Engineer: The target is a bacterial heme-binding protein: MYERLATITDAFAQELLDATVTRAEARGQRSAICIVDAAGELKAFRRMDGAAKLAVQISQDKAYTAVAFGMPTHAWHDFIKDDPPLRDGIVHTARLVVFGGGYPLAVGGEIIGAIGVSGGHYTDDMAVAEAAVELITDRTSALA

The starting minibinder is: HDDDNTPEVRARDREALRELRALLDAGKFAEAIALKMSLVARGQMTFRLFRRFGRAFREYYERR

Computed backbone of the complex, before any changes:
Amino acid sequence: MYERLATITDAFAQELLDATVTRAEARGQRSAICIVDAAGELKAFRRMDGAAKLAVQISQDKAYTAVAFGMPTHAWHDFIKDDPPLRDGIVHTARLVVFGGGYPLAVGGEIIGAIGVSGGHYTDDMAVAEAAVELITDRTSALA
Amino acid sequence: HDDDNTPEVRARDREALRELRALLDAGKFAEAIALKMSLVARGQMTFRLFRRFGRAFREYYERR
């Protein structure tokens, strides 16, 4: 039995970037925005003028964490909060981000990539990244 | 990535995935993370396993 491997296309990644930048602009946020493919490899990246240098790497780490574990980066807190040795130790794990702004991108339960946004407080980063989640959700609802 | 598709590597991946799912089914999230990190450190995280681990963690997240 052959298993199909789905991953995000460059055309759709660009659509998600555009929607995310539009949301960031509407909110007055200067963001770095990273999209990774299903393997966690960089697919598309946008650094808005004025986005902090540190946001470049953080946006990539958020996207990577989200695709690697298939869950939003803000979900991590509930899994680790009642395990202090894990909570305190896991933040030293390379590339792992345990605060908001990263989301897996999925179609029909299949993870095709992820988005990461950084440039503001993590709740603002979440609100900006949700533009991409809304777009993929609307796109897949229209196909149904 | 021919080395990632030998019968031995495929069998190792299946065993690793079974182990991960057993840990997650038991609610042992810390051990599940440790398993993943140990495989990465040993250079044993194939692309196939990476995707299947991601799916397993997502299913665990969705159940809560």

Analyst: Every structure and outcome here is a computed prediction, not a measurement.

Engineer: The first round is M37Y+R64W. Binder M37, in helix 2, touches target T93, and binder R64, at the C-terminus, touches target F79. After these edits, how well is the binder predicted to bind?

Analyst: Probably far less well than before. No reliable pose emerges. The bulky rings may be hard to accommodate, though neither can be singled out.

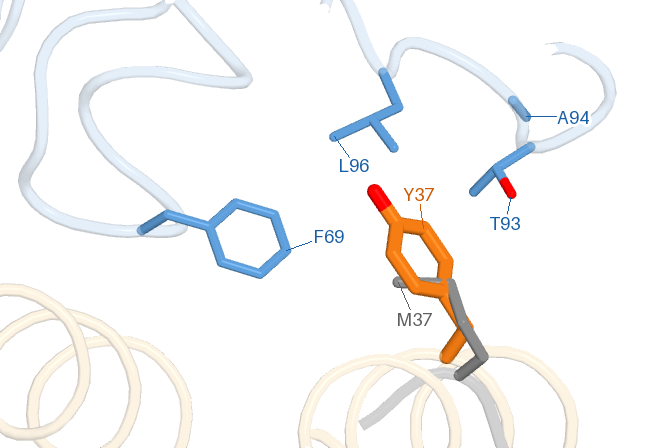
M37Y near target F69, T93 and L96, with the old side chain gray, the new one orange and target residues blue. These views use one predicted model apiece and draw its polar contacts as dashes; some don't hold up in repeat predictions, and the text doesn't count them.

Engineer: Binder A30 contacts target L86. In helix 3, binder R58 hydrogen-bonds to the target backbone at F69 and G70, and binder Y61 lies against target M71, P72, A75 and F79. Does A30W+R58A+Y61E weaken predicted binding?

Analyst: Yes, severely, and the binder's placement becomes uncertain. Putting a charge against that nonpolar patch is one plausible cause.

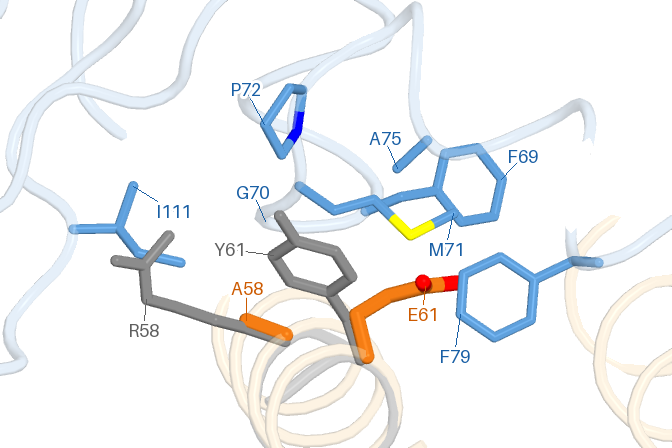
R58A+Y61E overlaid on the earlier pose, near target G70, M71 and F79.

Engineer: Binder F57, in helix 3, rests on target F69, and binder R64 on target F79. Can the F57Y+R64Y variant be expected to out-bind the incumbent?

Analyst: No, it falls far short, with no dependable pose. A hydroxyl at 57 might be costly to bury, but its effect is not isolated.

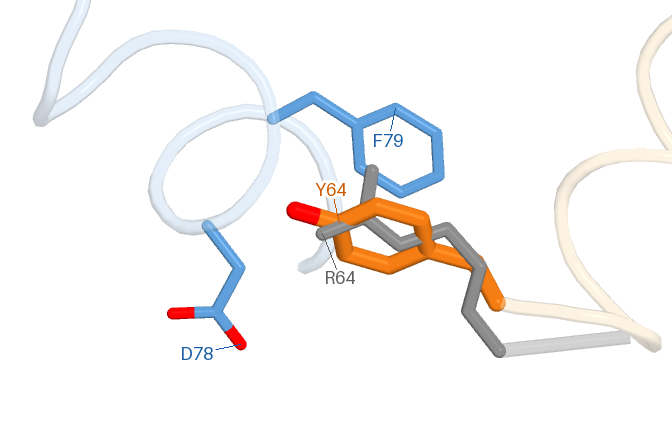
R64Y beside target D78 and F79.

Engineer: Binder R51, in helix 3, touches target L5, hydrogen-bonds to the A6 backbone and pairs with E110. Besides its backbone bonds, binder R58 contacts target G70 and I111. Does R51I+R58N improve modelled binding?

Analyst: No, it makes it much worse. Losing several polar links together may be too much for this design, but the pose is too uncertain to tell.

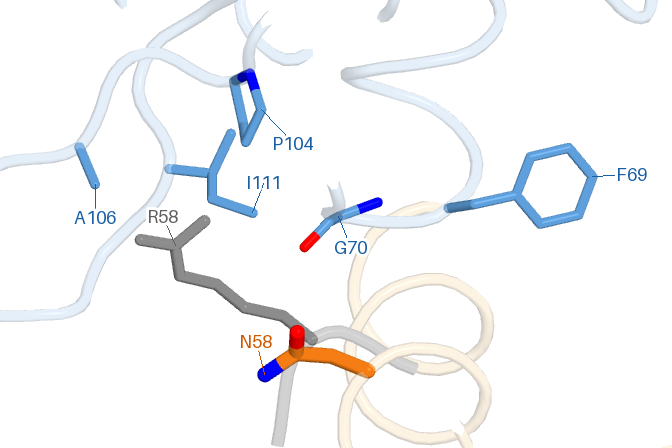
R58N near target F69, G70 and I111.

Engineer: Binder G54, in helix 3, only grazes target V67 through G70 and I111, while binder F57 meets target F69. How does predicted binding look after G54R+F57Q?

Analyst: Probably far weaker than before, without a settled pose. Giving up the aromatic contact with target F69 could be responsible, although the edits cannot be separated here.

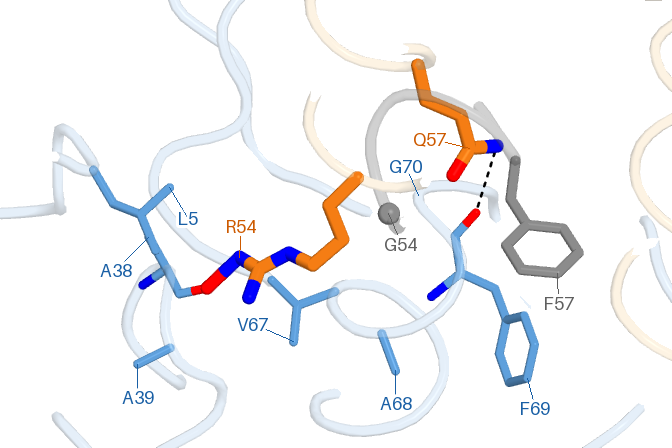
G54R+F57Q near target A38, V67 and F69.

Engineer: Binder K36, in helix 2, hydrogen-bonds to the target's A68 backbone and touches its F69. Binder Y61 covers the patch around target M71. Does K36L+Y61F weaken computed binding?

Analyst: Yes, greatly. No trustworthy contacts are available. Both edits remove a polar group, so the lysine's amine or the tyrosine's hydroxyl may matter.

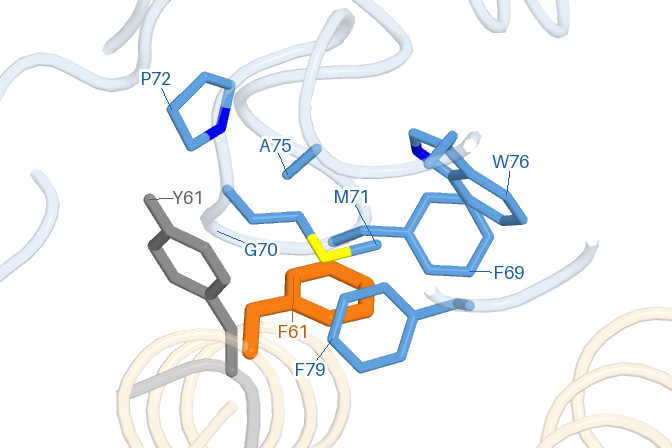
Y61F overlaid on the earlier pose, near target M71, P72 and F79.

Engineer: Binder A30 meets target L86, and binder F50, in helix 3, nestles among target A39, G40, Y64, V67 and A68. Can A30F+F50A beat the incumbent's predicted binding?

Analyst: No, it falls well short and cannot be placed reliably. Alanine probably leaves the ring's space empty, and phenylalanine at 30 may add crowding.

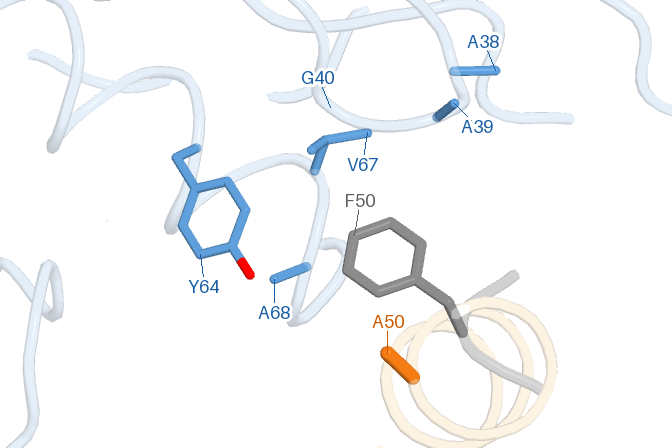
F50A among target A39, Y64, V67 and A68.

Engineer: A30R+I33S+F50L changes those same positions plus binder I33, which contacts target F69 and W76 from helix 2. Does it improve predicted binding?

Analyst: No, it makes it far worse, and the pose is unresolved. Serine and leucine both offer less nonpolar surface than the residues they replace, which may contribute.

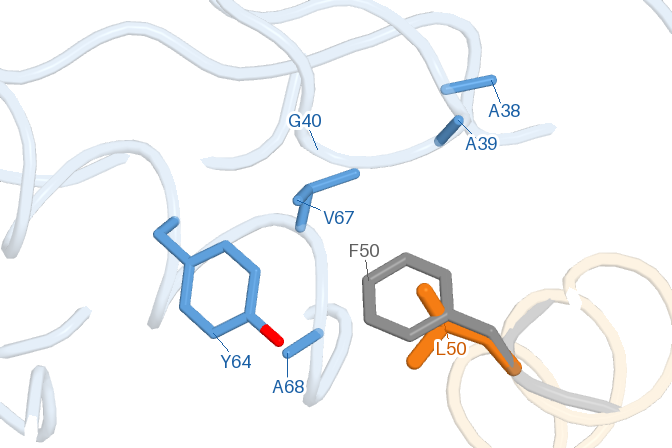
F50L overlaid on the earlier pose, near target A39, Y64 and A68.

Engineer: Binder F50 fills the site beside target Y64, and binder F57 touches target F69. After F50N+F57Y, how well is the binder expected to bind?

Analyst: Probably much less well, again with no credible pose. Both edits add polarity at hydrophobic contacts, a possible reason. The starting design remains the incumbent.

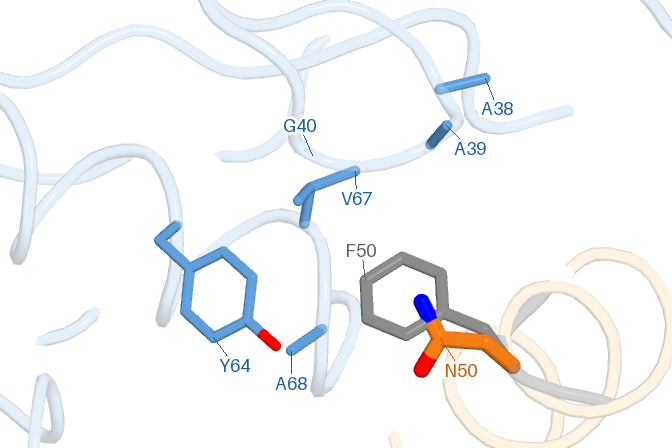
F50N overlaid on the earlier pose, near target A39, Y64 and V67.

Engineer: Binder I33 sits against target F69 and W76, while binder V40, also in helix 2, has no consistent partner. Does I33V+V40E weaken modelled binding?

Analyst: No, it strengthens it, and both edits carry forward. V33 keeps the same partners and binder E40 hydrogen-bonds to target Y64, though binder K36 loses its backbone bond. A carboxylate suits a tyrosine hydroxyl, so that link may explain the gain, but the smaller valine could also help.

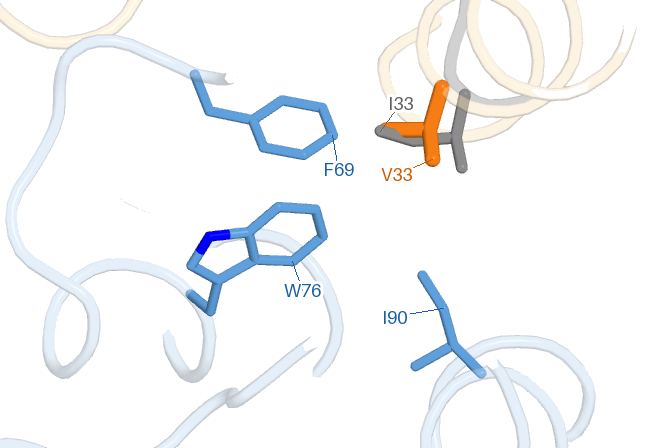
I33V near target F69, W76 and I90.

Engineer: Binder R51 now touches target L5 and pairs with target E110, and binder G54 still skims the surface. Can R51I+G54R out-bind the incumbent in the predictions?

Analyst: Yes, it can, and it takes over. Binder I51 keeps target L5, although binder positions 51 and 55 both lose their salt bridges to target E110. Binder R54 hydrogen-bonds to the target backbone at A38 and V67 and lies along V67, A68, G70 and I111. It likely fills space that glycine leaves empty. Both edits appear in earlier losing combinations, so context seems to matter.

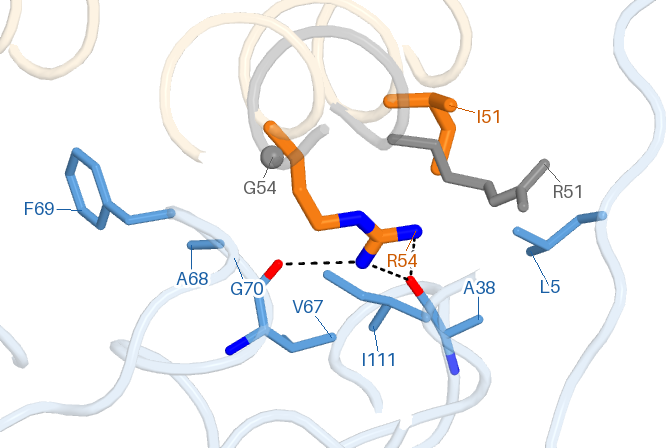
R51I+G54R near target L5, A38, V67 and I111.

Engineer: Binder F57 contacts target F69, and binder R58 rests on target G70 and I111. Does F57W+R58Y improve computed binding?

Analyst: No, it makes it far worse. The new rings touch the same residues, so the contacts do not explain the drop.

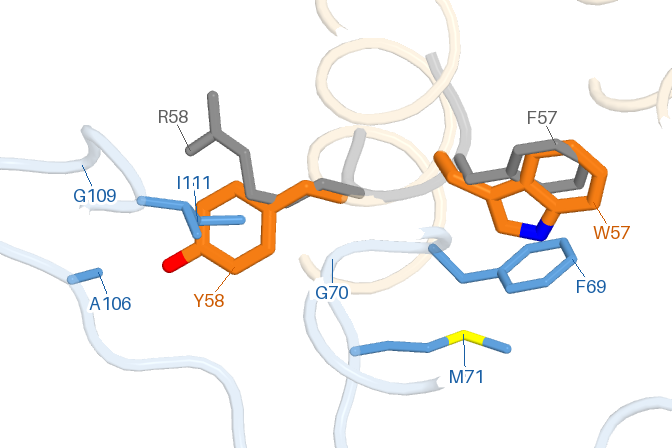
F57W+R58Y near target F69, G70 and I111.

Engineer: Binder M37 touches target F69 and T93, binder R58 target G70 and I111, and binder R64 target F79. After M37I+R58N+R64Q, how well is the binder predicted to bind?

Analyst: Probably better than before, so all three join the incumbent. I37 keeps only target T93, and Q64 keeps target F79. N58 retains its partners and adds a hydrogen bond to the target's G70 backbone. Its short amide may suit that spot in this design, but the credit is shared, and R58N is also part of an earlier losing pair.

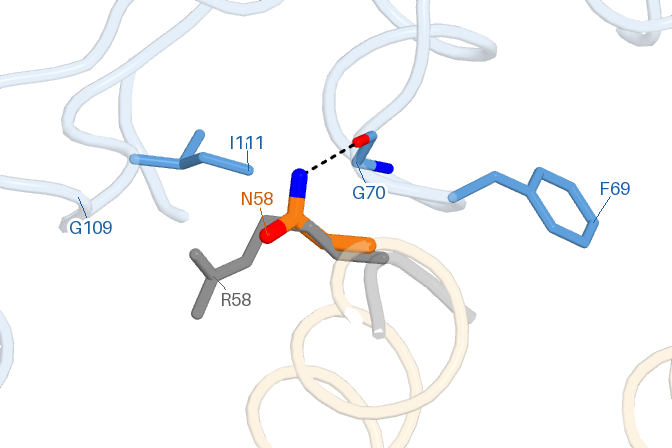
R58N beside target F69, G70, G109 and I111.

Engineer: Binder L20, in helix 1, and R42, in helix 2, make no lasting target contact. Does L20V+R42Q weaken predicted binding?

Analyst: No, it looks unaffected, presumably because neither replacement engages the target either. The incumbent stays.

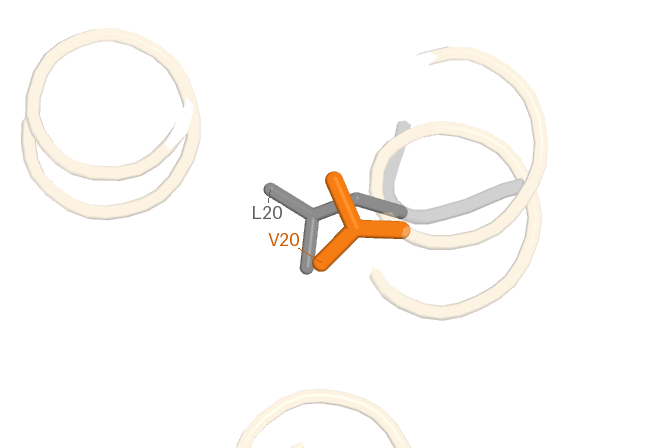
L20V, with no target residue close enough to draw.

Engineer: In helix 3, binder R52 forms a salt bridge with target E3, while binder F53 has no regular partner. Can R52Q+F53L be expected to out-bind the incumbent?

Analyst: No, it ties and is not kept. Q52 only brushes target E3, and L53 stays off the interface, suggesting that the salt bridge adds little.

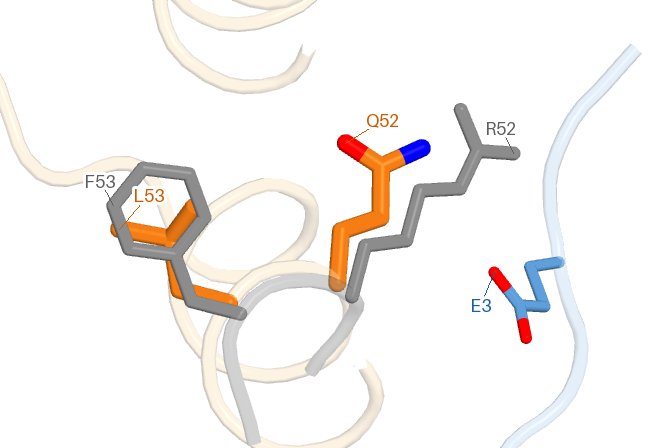
R52Q+F53L with target E3.

Engineer: Also in helix 3, binder F47 leans on target L5 and A39, and binder E62 lacks a steady contact. Does F47R+E62Q improve modelled binding?

Analyst: No, it's roughly neutral, so the incumbent stands. R47 hardly reaches those residues, but binder E40 regains its hydrogen bond to target Y64, which has lapsed in the incumbent. The changes may offset each other.

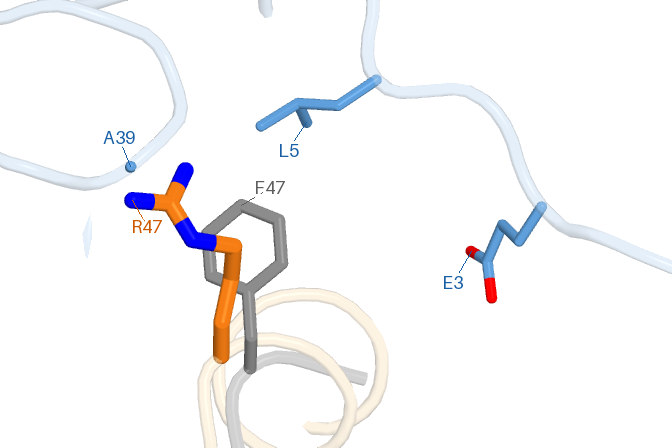
F47R near target E3, L5 and A39.

Engineer: Which design is best overall?

Analyst: The one carrying I33V+M37I+V40E+R51I+G54R+R58N+R64Q, which has a confidently modelled interface and is predicted to bind far better than the start: HDDDNTPEVRARDREALRELRALLDAGKFAEAVALKISLEARGQMTFRLFIRFRRAFNEYYERQ

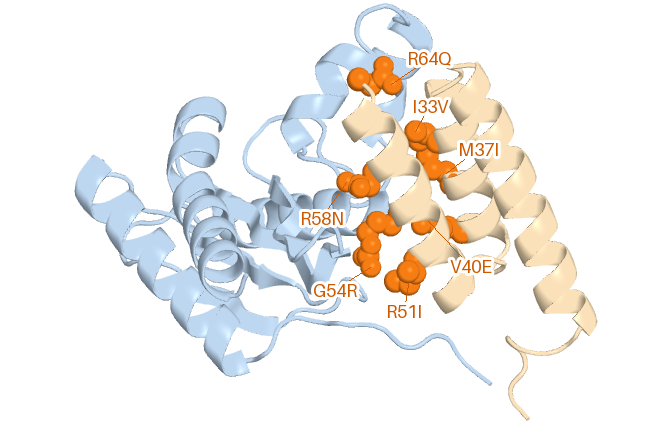
The final complex, with the target pale blue, the binder pale orange and the changed side chains as orange spheres.

Engineer: What does this target want from a binder?

Analyst: The predictions favor a hydrophobic face supported by hydrogen bonds to the target backbone. Binder F29, V33, F57, Y60 and Y61 together cover target F69, M71, W76 and F79, while binder F50 sits among target A39, Y64 and A68. For the backbone bonds, they favor a long donor at binder 54, arginine, and a short one at 58, asparagine. Branched nonpolar residues at 33, 37 and 51 and glutamate at 40 also accompany the gains, though no edit is tested alone. Salt bridges to target E3 and E110 look dispensable, and binder 47 seems tolerant.

The predictions disfavor every combination that replaces binder F50, F57 or Y61, enlarges A30, or puts an aromatic ring at 37, 58 or 64. They point toward keeping the central rings and adding contacts from nearby positions that leave the target surface unfilled.